Calglandulin poses a mixed chemical problem at this site: its helices present leucines, methionines and phenylalanines alongside several glutamates. A binder has to cover the oily surface while leaving those charges in water or offering them partners.

The target sequence was: MASSYKKASLGGAAPRKKTAPKTELTEEQKQEIREAFDLFDTDGTGNIDVKELKVAMRALGFEPKKDEIKKMILEIDKEGTGKITFSDFLGVMTQKMAEKDSKEEILKAFKLFDDDETGKISFKNLKRVAKELGENLTDEELQEMIDEADRDGDGEVNEQEFLRIMKKTSLY

The starting design, a two-helix minibinder of 69 residues, was: SPEERKEIIKELRTEIRELRSEAKRLEEEIEEVKGKDEEEYRRLKRELKEVERILRILLWPLLFLKAQQ

Backbone model:
Amino acid sequence: MASSYKKASLGGAAPRKKTAPKTELTEEQKQEIREAFDLFDTDGTGNIDVKELKVAMRALGFEPKKDEIKKMILEIDKEGTGKITFSDFLGVMTQKMAEKDSKEEILKAFKLFDDDETGKISFKNLKRVAKELGENLTDEELQEMIDEADRDGDGEVNEQEFLRIMKKTSLY
Amino acid sequence: SPEERKEIIKELRTEIRELRSEAKRLEEEIEEVKGKDEEEYRRLKRELKEVERILRILLWPLLFLKAQQ
């Protein structure tokens, strides 16, 4: 009897971007992205220097980490030209705006769990939510959920741990 | 959209149900090989561990999506 279990839809094994396939920017957002790009395309060539990517993103209110910038440049400028087109920049910003909207939605829900406003999801919080939603989860199952999300070992789930566990499912 | 949330919730419930069934089947197989085939026993224990871990992860979006309805 085969005893292996594999599922294409399981989190972490096959990425799913359920919230991302409907990532369409408003015309106002596209214009903001165009304006930010144009600040650094001073010669009107339709390109900016890869060195300007971080600053251009900052103009739109994003603070990418050093490693994130390096990864983005490698993905965009595969030929090593040192230049980024508007199309490349638009693609990056579309993805980043979708990630921000998703993150904001997830953190909004964090507050529904953390109704006593301790800044963390406790066992009591999780049990309350499960009961209100009609889910028959045992105390053991609830504790196991917390243990899986809890990286710092304090027995509760903070915002960063909540974001991490939600991202693992590839739904967010 | 509310329809998309319902579809995702339905998919999650199906996956969780299948994982619970797989975990039960693995527990039965583990007991059958315990003390008889140490290599298979360790392999099955690793598989059970992974199935249980995925279960714990999937319960989070299930509650999240239901809370949004």

All structures here, and all judgments of whether an edit strengthened, weakened or preserved binding, were computed rather than measured. Each trial was built on the best design so far and compared with it.

The first trial put aspartate in place of Glu22 and lysine in place of Arg25, on the binder's first helix. Glu22 had rested against the target's Tyr5, while Arg25 only grazed the target's N-terminus. Checked in silico, the pair looked like a wash. Neither new residue held a steady contact, suggesting that the old ones contributed little. The starting design stayed.

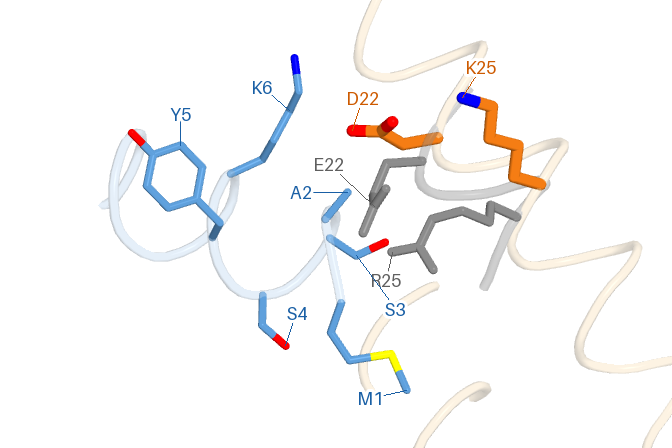
Aspartate in place of Glu22 and lysine in place of Arg25 near target Met1 through Lys6, with old side chains gray, new ones orange and target residues blue. These views use one predicted model apiece and draw its polar contacts as dashes; a bond that most other predictions lack is treated as absent in the text.

The second trial put lysine in place of Trp60 and tryptophan in place of Gln68, on the second helix. Trp60 had sat among target Ile121, Leu126, Met145, Ala149, Val157, Phe162 and Ile165, hydrogen-bonding to the Met145 backbone. Gln68 had hydrogen-bonded to target Glu105. With these edits, predicted affinity fell steeply, and both were dropped. The variant could not be placed reliably on the target. Trading a large ring for a charge in a hydrophobic pocket was the likeliest cause, though neither edit was tested alone.

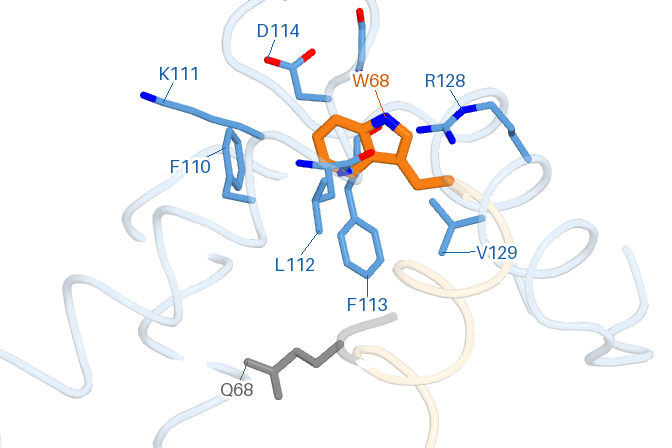
Tryptophan in place of Gln68, laid onto the earlier design's pose, near target Leu112, Phe113, Arg128 and Val129.

Next came isoleucine in place of Glu22, the neighbor of target Tyr5. Modeling suggested that the binder retained its affinity, and the edit was not kept. The isoleucine merely brushed target Ala8, and binder Ile54 lost touch with target Leu10. Packing along this edge seemed expendable.

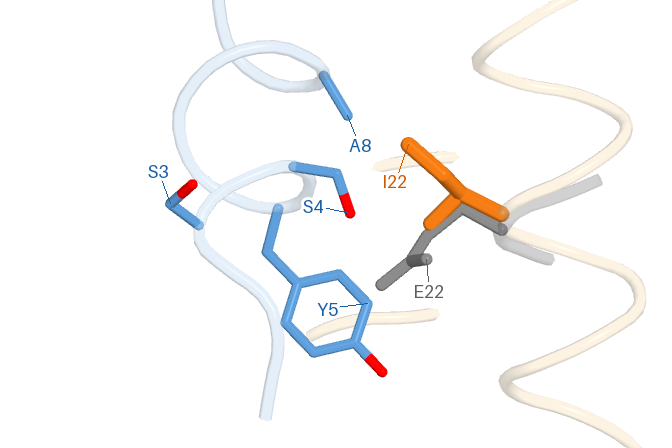
Isoleucine in place of Glu22, near target Tyr5 and Ala8.

The fourth trial put glutamine in place of Glu40 and lysine in place of Ile57, on the second helix. Glu40 had no regular partner, whereas Ile57 lay against target Glu148, Ile165 and Lys168. Predicted binding deteriorated, so the starting design remained. Gln40 found no partner either. Lys57 kept only the Glu148 packing and brought its charge near target Lys168. Lost hydrophobic contact and repulsion plausibly explained the pair's cost.

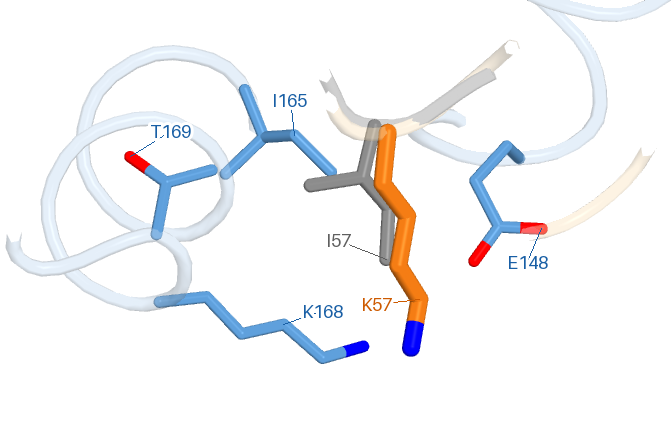
Lysine in place of Ile57, near target Glu148, Ile165 and Lys168.

The fifth trial combined phenylalanine in place of Leu12, on the first helix, with valine in place of Ile54, on the second. The old residues had touched target Leu171 and Leu10, respectively. In silico this looked like an even trade, and it was not adopted. The ring reached target Arg16 and Thr169 as well as Leu171, the shorter valine lost its contact, and the binder shifted. Gains and losses may have cancelled.

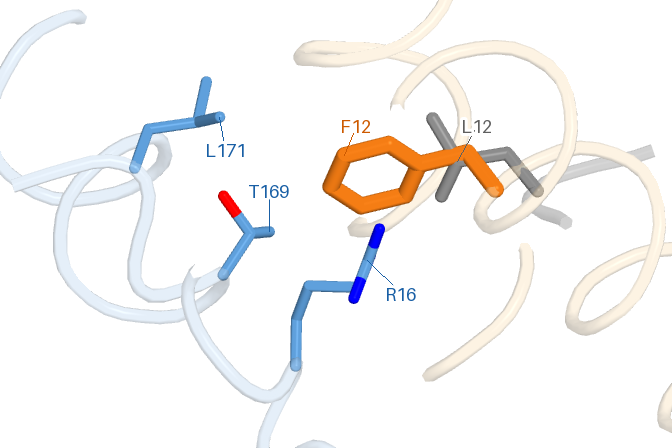
Phenylalanine in place of Leu12, near target Arg16, Thr169 and Leu171.

The sixth trial put lysine in place of Glu52 and isoleucine in place of Ala67, on the second helix. Glu52 had made no lasting contact, and Ala67 only just reached target Leu112 and Leu133. Predicted affinity climbed, and this became the best design so far. The binder shifted, with Ile67 settling against target Leu112, Phe113 and Val129, while Lys52 remained unengaged. Fuller coverage of that hydrophobic patch was the natural reading, although the charge reversal could also have helped near an acidic target.

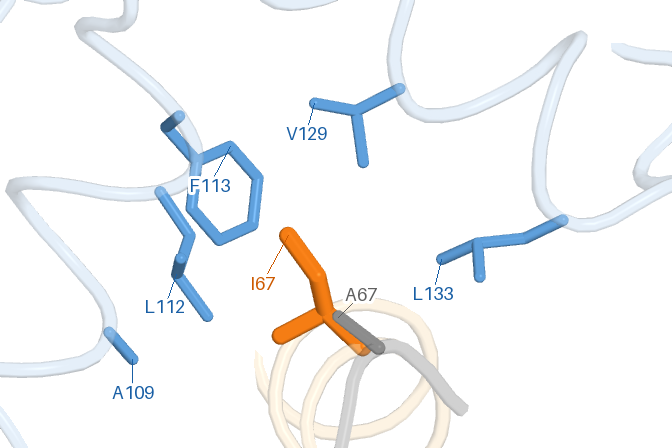
Isoleucine in place of Ala67, near target Leu112, Phe113 and Val129.

On this new background, the seventh trial again put isoleucine in place of Glu22, which now only grazed target Ala2. Modeling indicated essentially unchanged affinity, and the glutamate stayed. This time the isoleucine did lie against target Tyr5, again suggesting that this contact was worth little.

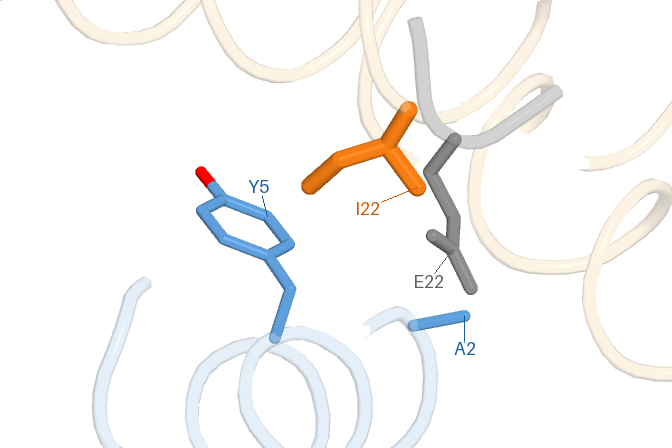
Isoleucine in place of Glu22, near target Ala2 and Tyr5.

The eighth trial paired isoleucine in place of Glu22 with methionine in place of Leu12. The glutamate had skimmed target Ala2, and the leucine had leaned on target Leu171. Computed binding weakened against the best design so far, and the pair was discarded. Met12 scarcely reached Leu171 and Ile22 held no contact, although binder Glu15 gained a salt bridge to target Arg16. Since the isoleucine alone had been neutral, suspicion fell on the flexible methionine, which perhaps packed less firmly than leucine or phenylalanine.

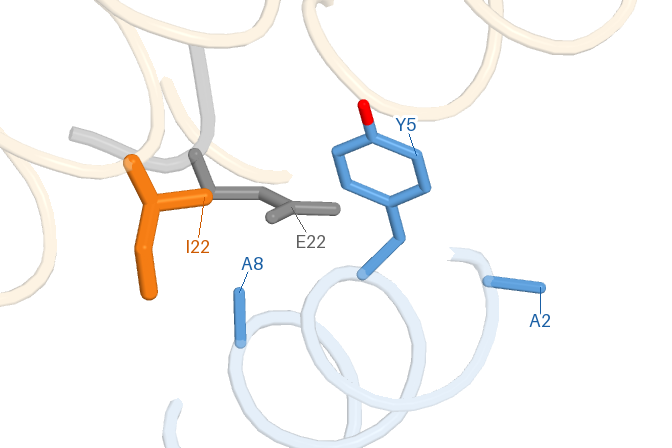
Isoleucine in place of Glu22, near target Ala2, Tyr5 and Ala8.

The ninth trial put aspartate in place of Glu15 and alanine in place of Leu63. Glu15, on the first helix, had formed a salt bridge with target Lys6; Leu63, on the second, had covered target Phe113, Leu133 and Glu135. Predicted affinity dropped sharply, and neither edit survived. The binder moved, Asp15 hydrogen-bonded to target Ser3, and Ala63 retained only Phe113. Removing the leucine's bulk probably left a gap, but the lost salt bridge could have shared the blame.

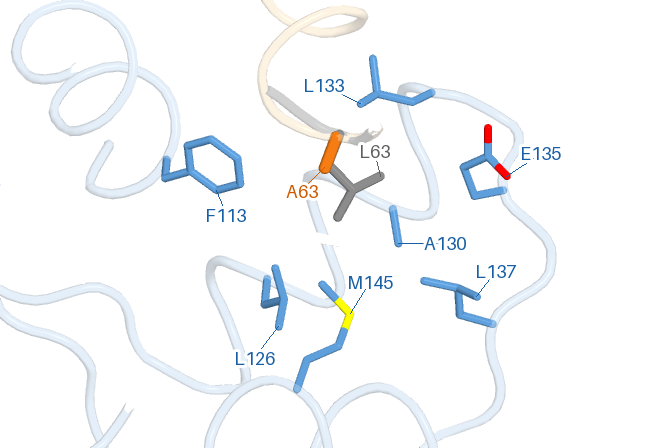
Alanine in place of Leu63, near target Phe113, Leu133 and Glu135.

The tenth trial brought serine in place of Ile57 and histidine in place of Gln68. Ile57 had still contacted target Glu148, Ile165 and Lys168, and Gln68 had rested on target Glu105. Modeling suggested that the binder lost affinity, so both were set aside. In a shifted pose, Ser57 had no steady partner, His68 met target Ala109, and binder Arg53 lost its salt bridge to target Glu148. Like the earlier lysine, serine seemed a poor substitute for a hydrophobic side chain, though neither was tested alone.

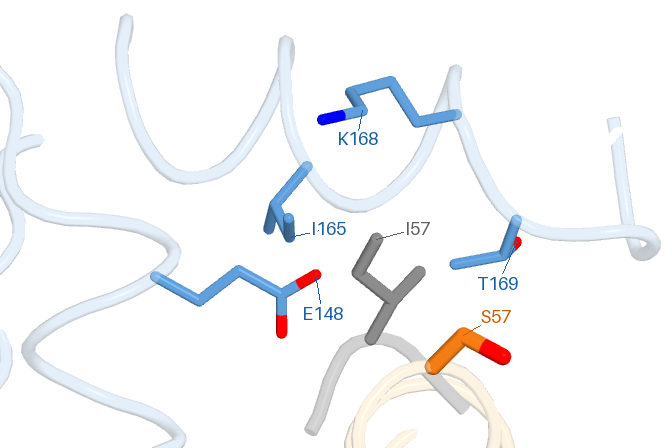
Serine in place of Ile57, near target Glu148, Ile165 and Lys168.

The eleventh trial put alanine in place of Pro61, which sat within the second helix against target Thr169 and Leu171. Predicted binding improved, making this the best design so far. Ala61 itself touched only Thr169, but its neighbors rearranged: binder Ile57, Trp60 and Leu62 picked up target Thr169, Phe113 and Glu135, respectively, while some contacts with target Glu148 and Leu133 lapsed. Proline lacks the amide hydrogen needed for a helical hydrogen bond, so alanine may have let a more regular helix seat better.

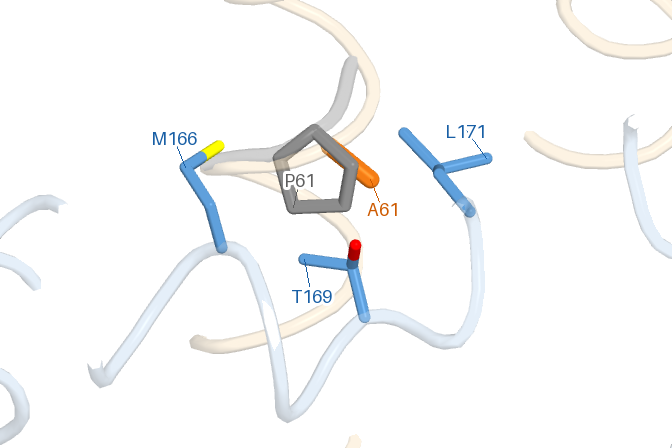
Alanine in place of Pro61, near target Met166, Thr169 and Leu171.

The twelfth trial put lysine in place of Glu40 and arginine in place of Lys66. Glu40 had remained unengaged; Lys66, late in the second helix, had lain against target Leu133, hydrogen-bonded to its backbone and paired with target Glu135. The computational check showed little difference, and neither edit was retained. Arginine reproduced the lysine's interactions, so either cation apparently served, and Lys40 found no partner. New contacts elsewhere, including a salt bridge from binder Glu18 to target Lys6, brought no evident benefit.

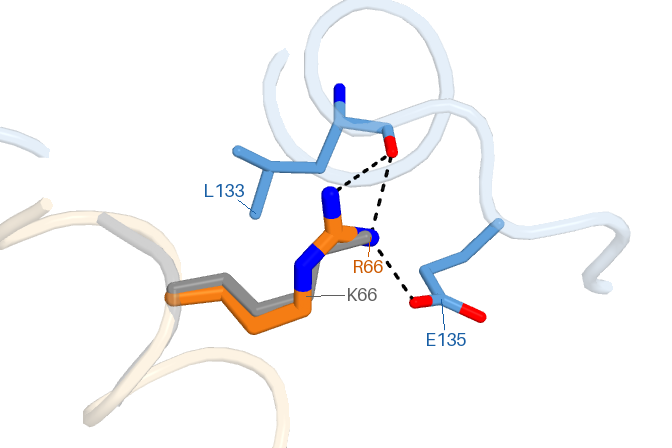
Arginine in place of Lys66, near target Leu133 and Glu135.

The thirteenth trial repeated arginine in place of Lys66, now with lysine in place of Arg13 on the first helix. Both old residues had formed salt bridges with target Glu135. Predicted affinity was preserved, leaving the best design so far unchanged. Lys13 hardly reached the glutamate, but Arg66 maintained its bridge, which may have been enough.

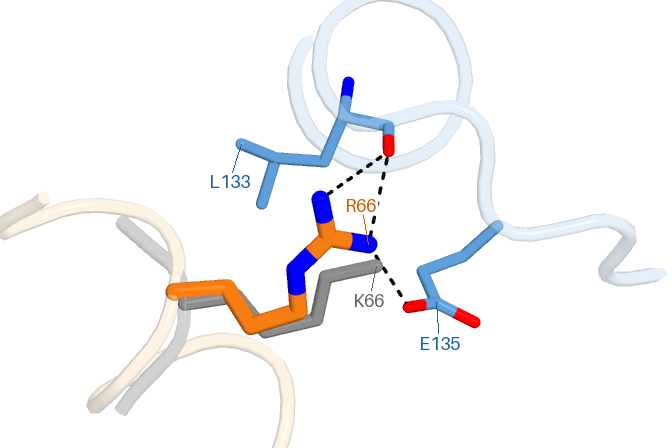
Arginine in place of Lys66, beside the target's Leu133 and Glu135.

The fourteenth trial put serine in place of Arg56 and isoleucine in place of Leu59, on the second helix. Arg56 had formed salt bridges with target Glu144 and Glu148, and Leu59 had touched target Leu137 and Met145. Modeling suggested that affinity stayed about level, and the edits were not carried forward. Ser56 hydrogen-bonded to the Glu144 backbone and contacted Met145 and Glu148, while Ile59 kept the leucine's partners and added target Glu141. Either these contacts compensated, or the salt bridges had been worth little.

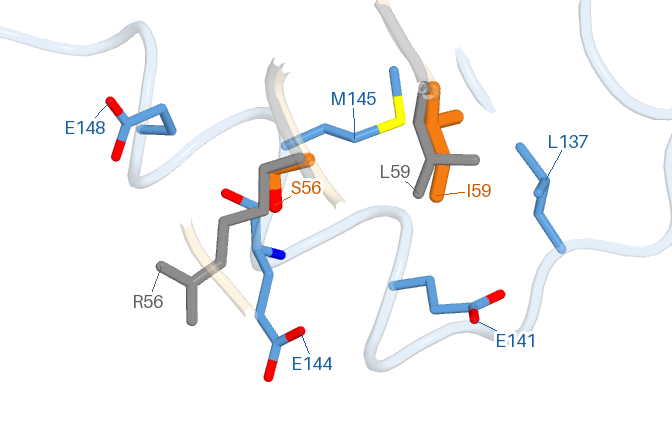
Serine in place of Arg56 and isoleucine in place of Leu59, near target Leu137, Glu141, Glu144, Met145 and Glu148.

The fifteenth trial put aspartate in place of Glu47, a second-helix residue that had brushed target Tyr5. Predicted binding held steady, and the edit was not kept. Asp47 gained a salt bridge with target Lys6, perhaps too exposed to water to add much.

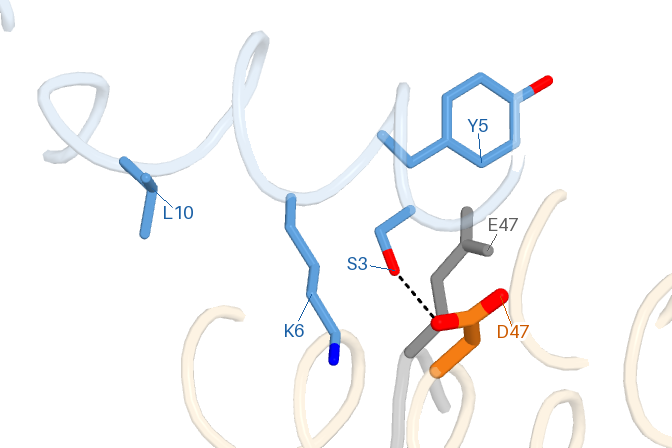
Aspartate in place of Glu47, near target Tyr5 and Lys6.

The overall best design came from the eleventh trial and carried lysine in place of Glu52, alanine in place of Pro61 and isoleucine in place of Ala67. Its interface was modeled with confidence, and it was predicted to bind far better than the start.

Its sequence was: SPEERKEIIKELRTEIRELRSEAKRLEEEIEEVKGKDEEEYRRLKRELKEVKRILRILLWALLFLKIQQ

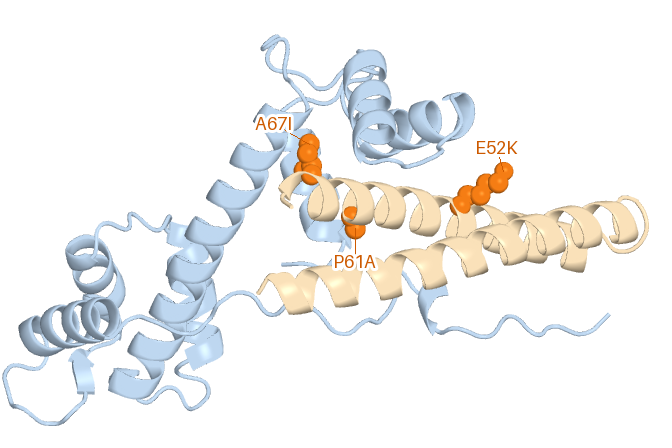
The whole final complex, with the target pale blue, the binder pale orange and the side chains that differ from the start as orange spheres.

Taken together, the predictions favored a continuous hydrophobic face on the binder's second helix. That meant tryptophan at 60 in the pocket around target Met145 and Phe162, isoleucine at 57, leucine at 63, and isoleucine at 67 against target Leu112, Phe113 and Val129, though these preferences were inferred from paired edits. Alanine over proline at 61 was the one gain traced to a single edit. Binder Phe64 was extensively packed but never varied, position 59 accepted leucine or isoleucine, and position 66 took lysine or arginine opposite target Glu135.

The predictions argued against a charge at binder position 60, polar residues at 57, a small side chain at 63, proline at 61 and probably methionine at 12. Rearranging peripheral salt bridges or adding contacts with the target's N-terminal stretch brought no predicted gain.